Q: A tryptophan sits on the helical face where this 68-residue minibinder meets its target, an AbiV family abortive infection protein from Pseudomonadaceae.

The target is: MDRKEIARHVIKNSLEDIRAITILLDQKLEMQAISLIYAAIDRLAWLDAEKEESGSTEYKNWVDTFLFNGEVFNFNADDLWAARCGNIHTGAAESRDYRADRASVIYYHVNTASISNDKLLAMIDPIAIHIGVPVKKIRLVDHYWLAARFIDSVSRYEDYLLAADVGKLREVQAKSDRQLLFQAVE

The starting binder is: MRRRRSRREQFRDARNQFESSARQRRRLELFIKLTRELTDDLRRRGNRRNDDFYEDIFYDIWLFFRRR

Predicted structure:
Amino acid sequence: MDRKEIARHVIKNSLEDIRAITILLDQKLEMQAISLIYAAIDRLAWLDAEKEESGSTEYKNWVDTFLFNGEVFNFNADDLWAARCGNIHTGAAESRDYRADRASVIYYHVNTASISNDKLLAMIDPIAIHIGVPVKKIRLVDHYWLAARFIDSVSRYEDYLLAADVGKLREVQAKSDRQLLFQAVE
Amino acid sequence: MRRRRSRREQFRDARNQFESSARQRRRLELFIKLTRELTDDLRRRGNRRNDDFYEDIFYDIWLFFRRR
Repeated sequence: MDRKEIARHVIKNSLEDIRAITILLDQKLEMQAISLIYAAIDRLAWLDAEKEESGSTEYKNWVDTFLFNGEVFNFNADDLWAARCGNIHTGAAESRDYRADRASVIYYHVNTASISNDKLLAMIDPIAIHIGVPVKKIRLVDHYWLAARFIDSVSRYEDYLLAADVGKLREVQAKSDRQLLFQAVE
Repeated sequence: MRRRRSRREQFRDARNQFESSARQRRRLELFIKLTRELTDDLRRRGNRRNDDFYEDIFYDIWLFFRRR
């Protein structure tokens, strides 16, 4: 396999995740799509990790590098990790990291493009009351913006793999091959 | 609490994200439409299960998305 074929093979499961995410969004299953985005990032962070196991550090590094791409947003990697943990374990908006004051609470919304910036910002106070979280600890994130951002992050990861040294590429490929073996047993 | 942000900074960051959201939503809606059309076309043809073939076509849709 040449480098392009290896990189494409490595992101194969991520492309299947993207396909599933688009189907869920088409069916208006936005929270399920968000959960799948979190799981997909987990898998990508694991693929890229320099060690066998991955955790919050590897997740946040992957997010900072590929999801955020050096840009600054309304929320940060700590907030996204906390939201991922709350989503996976309890389904609650509030997480352990929020309770320990290490992260803010992400509140997901669907922006229909009809909401002005002023109106969106005015919504923060009622949301704070509804979920019982101080205004300064709420970060508003659009479901569809996040999904599009994630899809673009897989493109950036593919480009990264195309430029990576051969040792890194072989390590990621070896981890990727272990993912496909589960599918081949059937 | 090293990541604390003022209410004004929080609103500025939210506003910046909002201004990009409409374009990203339109891109994503087109991507969803193309994905649905591919799935419907494959189903209409009564095709054999060829996961590699479907993956190749979806990869092309994804390449189209990244160029927009």

How do they fit together?

A: The binder's first helix runs past that tryptophan, the target's Trp145, while its second covers the target's Leu15 and Ile151. All structures and outcomes here are computed, with nothing measured. Each candidate carries substitutions in the binder and is compared with the parent, the best design so far.

Q: What comes of phenylalanine 18 to threonine with tyrosine 54 to arginine?

A: The candidate is a poorer predicted binder. Phe18 rests on the target's Asn111, Ile115 and Leu120, whereas the smaller threonine meets Thr112 and Ala113, probably sacrificing hydrophobic contact. Arg54 pairs with the target's Glu16 but approaches the like-charged Arg19.

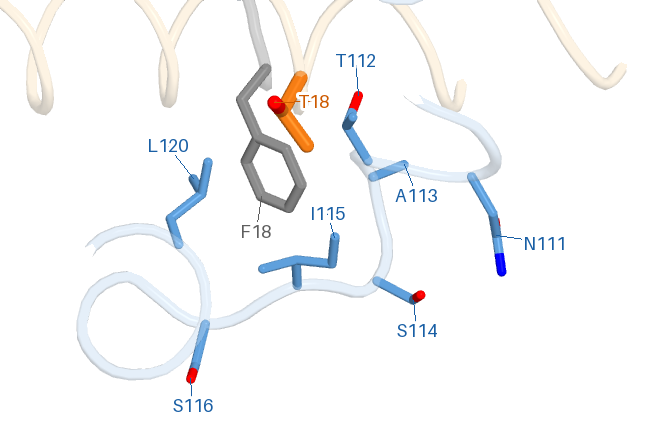
Phenylalanine 18 to threonine near the target's Ile115 and Leu120, with the old side chain gray, the new orange and target residues blue. Only one of the repeated predictions is pictured each time, with dashes for its possible hydrogen bonds; a bond that most other predictions lack is treated as absent in the text.

Q: And arginine 27 to aspartate, glutamate 55 to serine and tyrosine 59 to aspartate?

A: This scores far below the parent, with no reliable placement on the target. The substitutions remove salt bridges to the target's Asp152 and Lys12 and a hydrogen bond to Glu158. Both new aspartates would face acidic partners, suggesting repulsion.

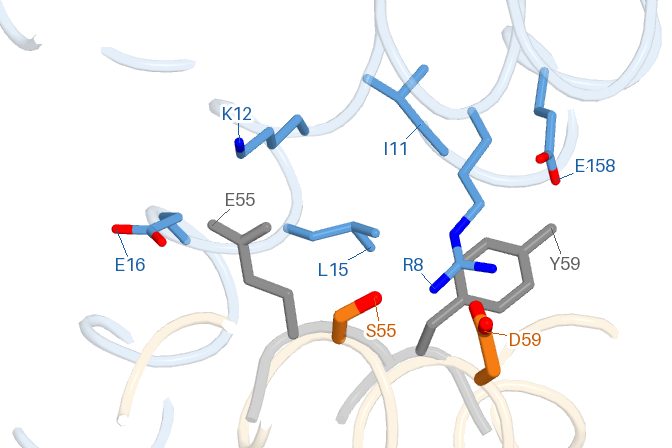
Tyrosine 59 to aspartate and glutamate 55 to serine, overlaid on the parent's pose near the target's Lys12 and Glu158.

Q: How about serine 21 to threonine, isoleucine 32 to arginine and tryptophan 62 to phenylalanine?

A: The candidate ranks higher and becomes the parent. Thr21 adds contact with the target's Asp142, and Arg32 turns a simple contact with the target's Asp26 into a salt bridge. Phe62 gives up the target's Glu158 but reaches Ile18 and Ile151, so the smaller ring may suit this hydrophobic patch. Any of the three could be responsible.

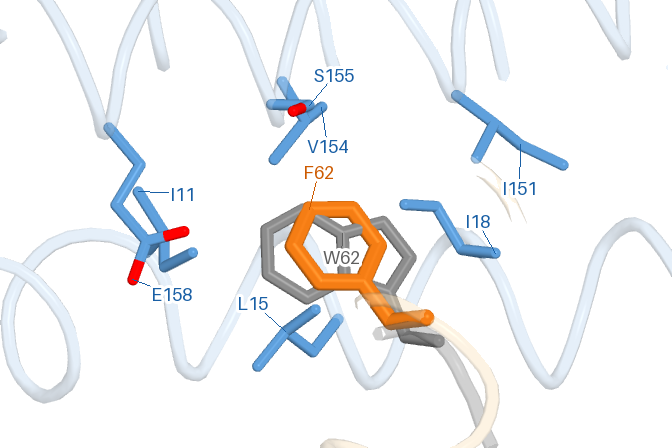
Tryptophan 62 to phenylalanine among the target's Leu15, Ile18 and Ile151.

Q: What about arginine 36 to tryptophan, leucine 42 to glutamate and phenylalanine 65 to valine?

A: By the model, it is far less likely to bind, and its position is uncertain. Tryptophan cannot keep Arg36's salt bridge to the target's Asp26, and valine may be too short to replace Phe65 against the target's Ala148 and Ile151.

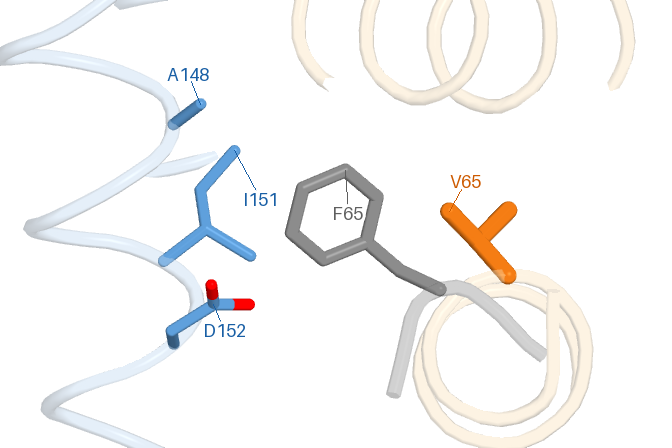
Phenylalanine 65 to valine beside the target's Ala148 and Ile151.

Q: Arginine 4 to tyrosine, arginine 32 to tyrosine and aspartate 56 to glutamate?

A: That ranks lower. Tyr4 trades a salt bridge with the target's Asp101 for contact with Lys136, and Tyr32 reduces the charge pair with the target's Asp26 to a hydrogen bond. Glu56 preserves the bridge to the target's Arg8, so the lost arginines seem the likelier cost.

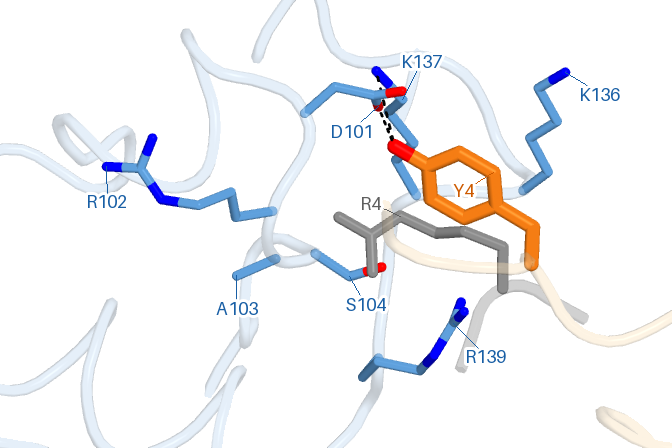
Arginine 4 to tyrosine near the target's Asp101 and Lys136.

Q: How do leucine 28 to isoleucine, leucine 42 to phenylalanine and phenylalanine 62 to leucine fare?

A: They give a much poorer predicted binder, with no dependable docking. In the parent, Leu28 leans on the target's Tyr144 and Phe62 spans its hydrophobic patch. All three replacements are nonpolar, which suggests that shape matters too.

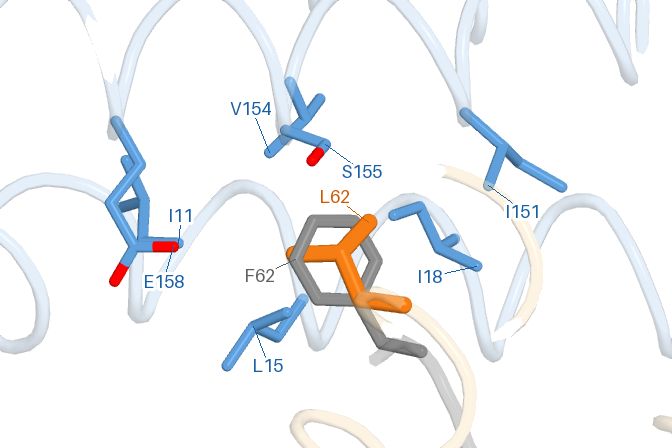
Phenylalanine 62 to leucine near the target's Ile11, Leu15 and Val154.

Q: And glutamate 55 to isoleucine with phenylalanine 62 to methionine?

A: The pair scores far below the parent. Ile55 touches the target's Leu15 and Glu16 but forfeits the salt bridge to Lys12. Met62 keeps the target's Leu15 and Val154 while losing Ile11, Ile18, Ile151 and Ser155, so a flexible chain apparently covers less than a ring.

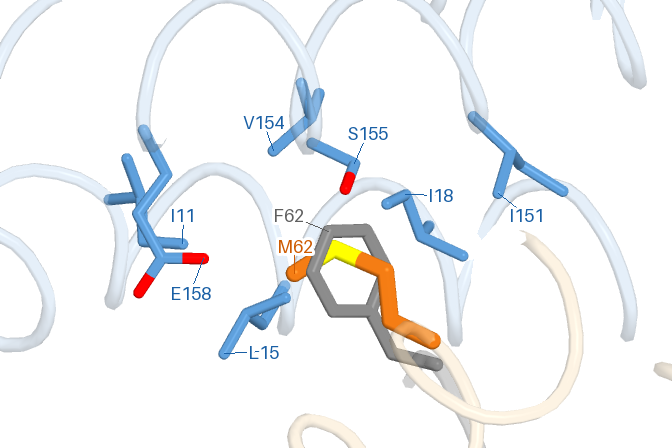
Phenylalanine 62 to methionine by the target's Leu15 and Val154.

Q: What do phenylalanine 11 to valine and phenylalanine 58 to isoleucine do?

A: The candidate ranks far lower, and no trustworthy complex emerges. The parent's Phe11 lies against the target's Leu121 and Ile124, and Phe58 against its Leu15, Ile18 and Arg19. Smaller, branched side chains could leave gaps at either site.

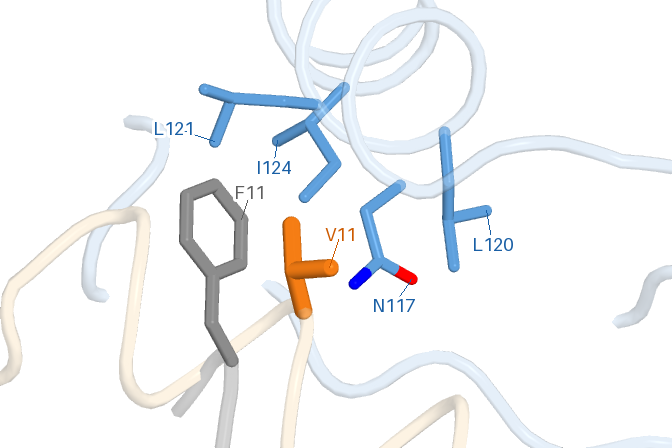
Phenylalanine 11 to valine near the target's Leu121 and Ile124.

Q: Take threonine 21 to arginine, arginine 27 to threonine and phenylalanine 62 to aspartate.

A: Binding is much less likely, by the model, which finds no firm placement. Asp62 would put a charge in the hydrophobic patch, and Thr27 cannot form a salt bridge with the target's Asp152. Arg21 might also crowd the target's Trp145.

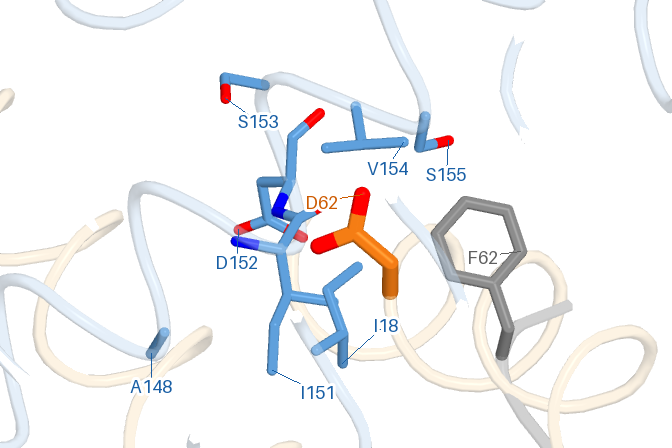
Phenylalanine 62 to aspartate, overlaid on the parent's pose by the target's Ile18 and Ile151.

Q: What of glutamine 10 to glutamate, phenylalanine 62 to methionine and phenylalanine 65 to tyrosine?

A: This is a far poorer predicted binder, without a convincing pose. Gln10 hydrogen-bonds to the target backbone at Val135 and Ile138, and glutamate lacks its donor group. Met62 again removes the ring, while Tyr65 would bring a hydroxyl to a nonpolar spot.

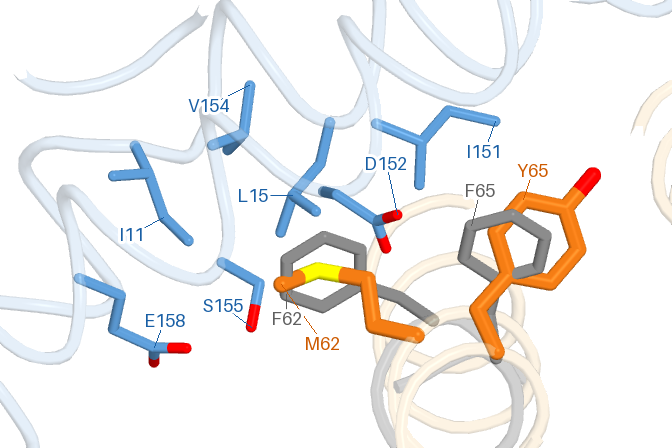
Phenylalanine 62 to methionine and phenylalanine 65 to tyrosine, overlaid on the parent's pose near the target's Leu15 and Ile151.

Q: Arginine 5 to leucine, alanine 14 to asparagine and leucine 28 to threonine?

A: It scores far lower and cannot be placed reliably. Leucine's side chain cannot reproduce Arg5's hydrogen bond to the target's Asn74 backbone, and threonine offers its Tyr144 less nonpolar surface. Ala14 only grazes the target, leaving the asparagine's role unclear.

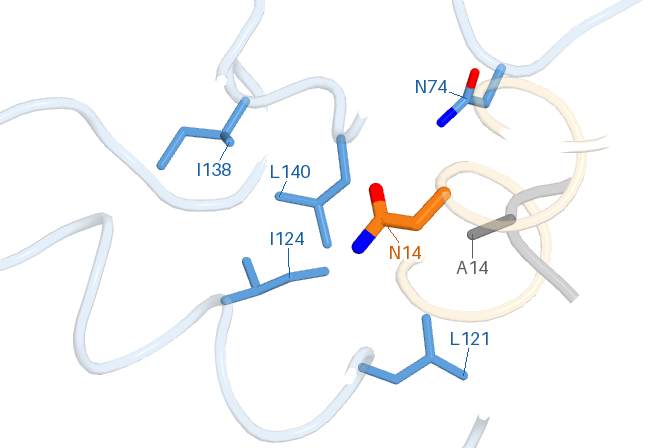
Alanine 14 to asparagine, overlaid on the parent's pose near the target's Asn74 and Leu121.

Q: How about arginine 5 to asparagine, phenylalanine 65 to tyrosine and arginine 66 to glutamate?

A: The candidate ranks below the parent. Asn5 lets go of the target's Asn74, and Tyr65 keeps the target's Ile151 but loses Ala148. Glu66 exchanges a salt bridge with the target's Asp159 for a probably repulsive approach to Asp152.

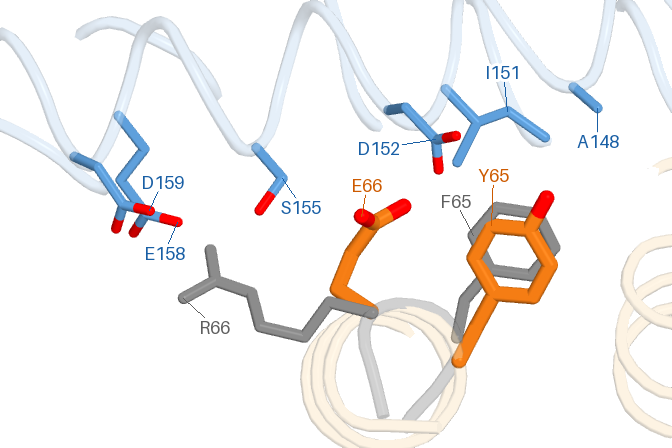
Arginine 66 to glutamate and phenylalanine 65 to tyrosine near the target's Ile151, Asp152 and Asp159.

Q: And leucine 42 to tyrosine with phenylalanine 58 to alanine?

A: It is far less likely to bind, by the model, and its docking is unresolved. Leu42 merely brushes the target's Arg19, so the stronger suspect is Ala58, which strips away the ring covering the target's Leu15 and Ile18.

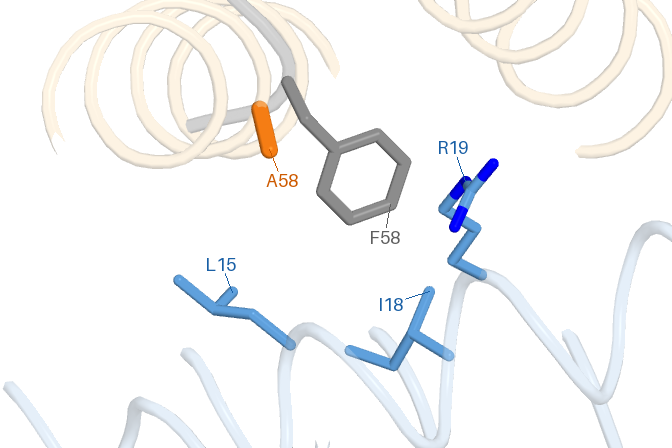
Phenylalanine 58 to alanine beside the target's Leu15, Ile18 and Arg19.

Q: What follows from glutamine 10 to valine and arginine 36 to lysine?

A: A poorer predicted binder results. Val10 touches the target's Val135 and Lys136 but drops glutamine's hydrogen bonds. Lys36 hardly reaches the target's Asp26, suggesting that this salt bridge needs arginine's length as well as its charge.

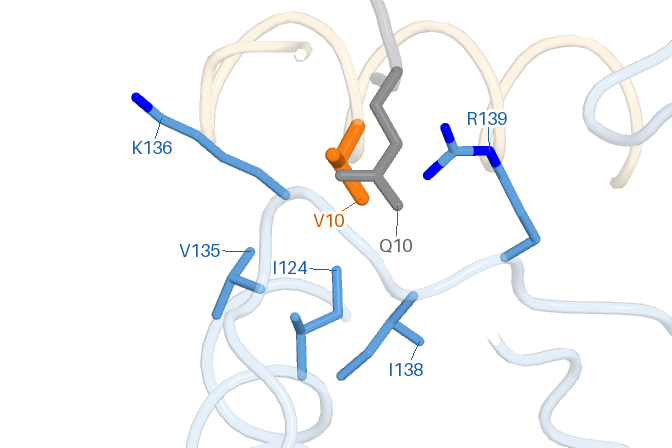
Glutamine 10 to valine near the target's Val135, Lys136 and Ile138.

Q: What about arginine 4 to glycine, phenylalanine 18 to leucine and leucine 28 to valine?

A: This scores below the parent. Gly4 loses the salt bridge to the target's Asp101. Leu18 and Val28 both gain neighbors, but the binder's Phe31 leaves the target's Ile151 and its Ser20 loses a hydrogen bond to Trp145. Those losses may outweigh the gains.

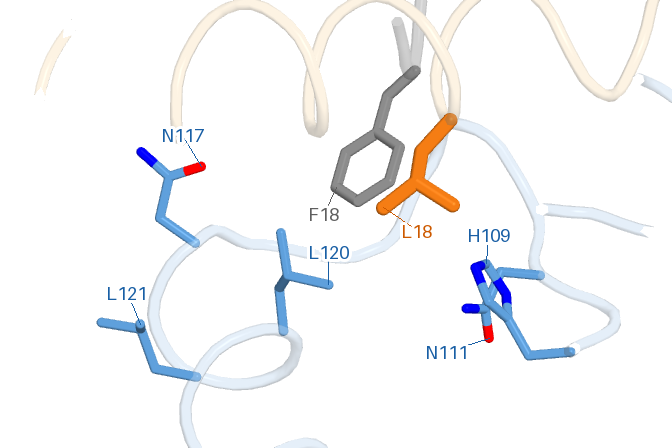
Phenylalanine 18 to leucine near the target's His109, Asn111 and Leu120.

Q: And alanine 14 to aspartate with phenylalanine 18 to leucine?

A: The candidate is a better predicted binder and takes over as parent. Asp14 hydrogen-bonds to the target's Asn74, which alanine only skimmed. Leu18 extends contact from the target's Leu120 to Asn117 and Leu121. Since Leu18 also appears in a lower-ranked candidate, the accompanying substitutions evidently matter.

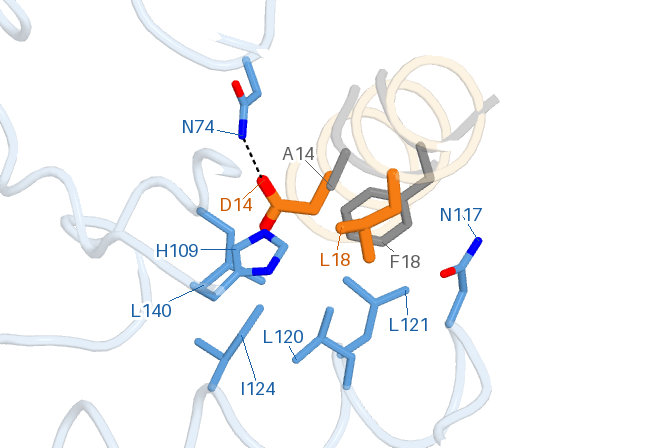
Phenylalanine 18 to leucine and alanine 14 to aspartate near the target's Asn74, Leu120 and Leu121.

Q: How do arginine 2 to tyrosine, phenylalanine 11 to arginine and aspartate 13 to valine fare?

A: They rank higher, giving a new parent. Tyr2 settles against the target's Asn76, surrendering a salt bridge with Asp79 but escaping the like-charged Arg139. Val13 adds the target's Phe73 to its Asn74 contact, plausibly a useful nonpolar fit. Arg11 scarcely touches the target's Leu121, so that ring seems dispensable here.

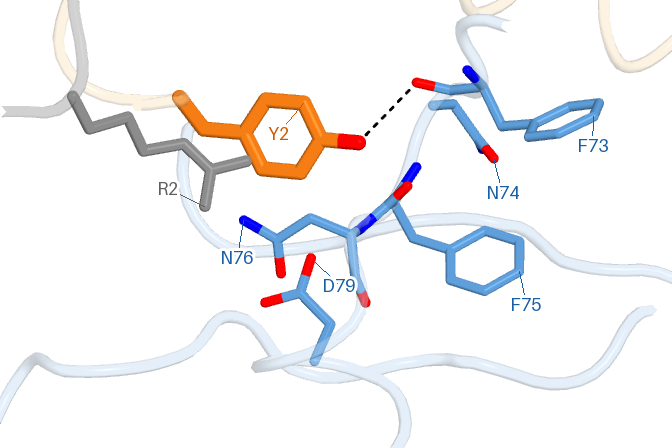
Arginine 2 to tyrosine near the target's Asn76 and Asp79, with the old binder overlaid on the new pose.

Q: What about arginine 5 to lysine, leucine 42 to tyrosine and tyrosine 59 to leucine?

A: The candidate scores far below the parent. Lys5 loses the hydrogen bond to the target's Phe73 backbone, and Tyr42 finds no lasting partner. Leu59 keeps the target's Arg8 but loses Leu15 and the hydrogen bond to Glu158, suggesting that both tyrosine's ring and its hydroxyl contribute.

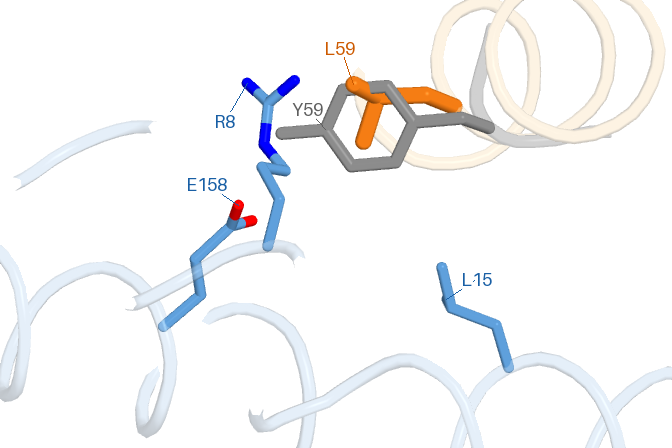
Tyrosine 59 to leucine among the target's Arg8, Leu15 and Glu158.

Q: Which design comes out best?

A: The current parent, which ranks far above the start and has a confidently predicted interface. It carries forward Tyr2, Arg11, Val13, Asp14, Leu18, Thr21, Arg32 and Phe62.

Its sequence is: MYRRRSRREQRRVDRNQLESTARQRRRLELFRKLTRELTDDLRRRGNRRNDDFYEDIFYDIFLFFRRR

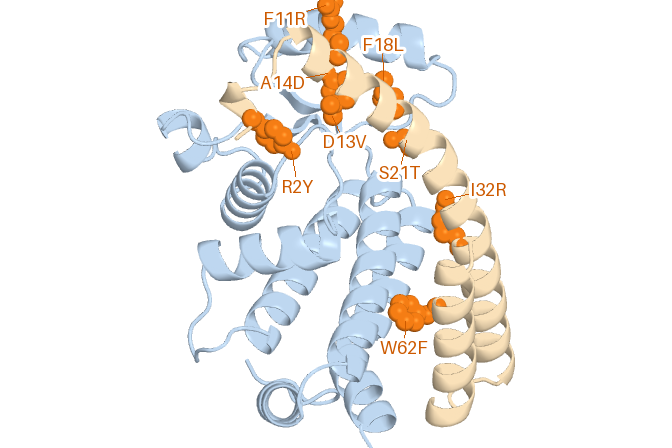
The final complex, with the target pale blue, the binder pale orange and side chains that differ from the start as orange spheres.

Q: What does this target want from a binder?

A: The predictions favor aromatic rings on the second helix: Phe58, Phe62 and Phe65 over the target's Leu15, Ile18 and Ile151, with Tyr59 bonding to its Glu158. Around them, they favor matched charges: binder arginines at 27 for the target's Asp152, at 32 and 36 for Asp26 and at 66 for Asp159, and binder acids at 55 and 56 for Lys12 and Arg8.

Elsewhere, the favored design sets Leu28 on the target's Tyr144, Leu18 on Leu120, and Arg5, Val13 and Asp14 against the Phe73 and Asn74 loop. The predictions discourage replacing the second helix's rings with aliphatic side chains, burying charge at 62, or facing the target's acids with more acids. Because substitutions always come in groups, each single-position preference remains an inference.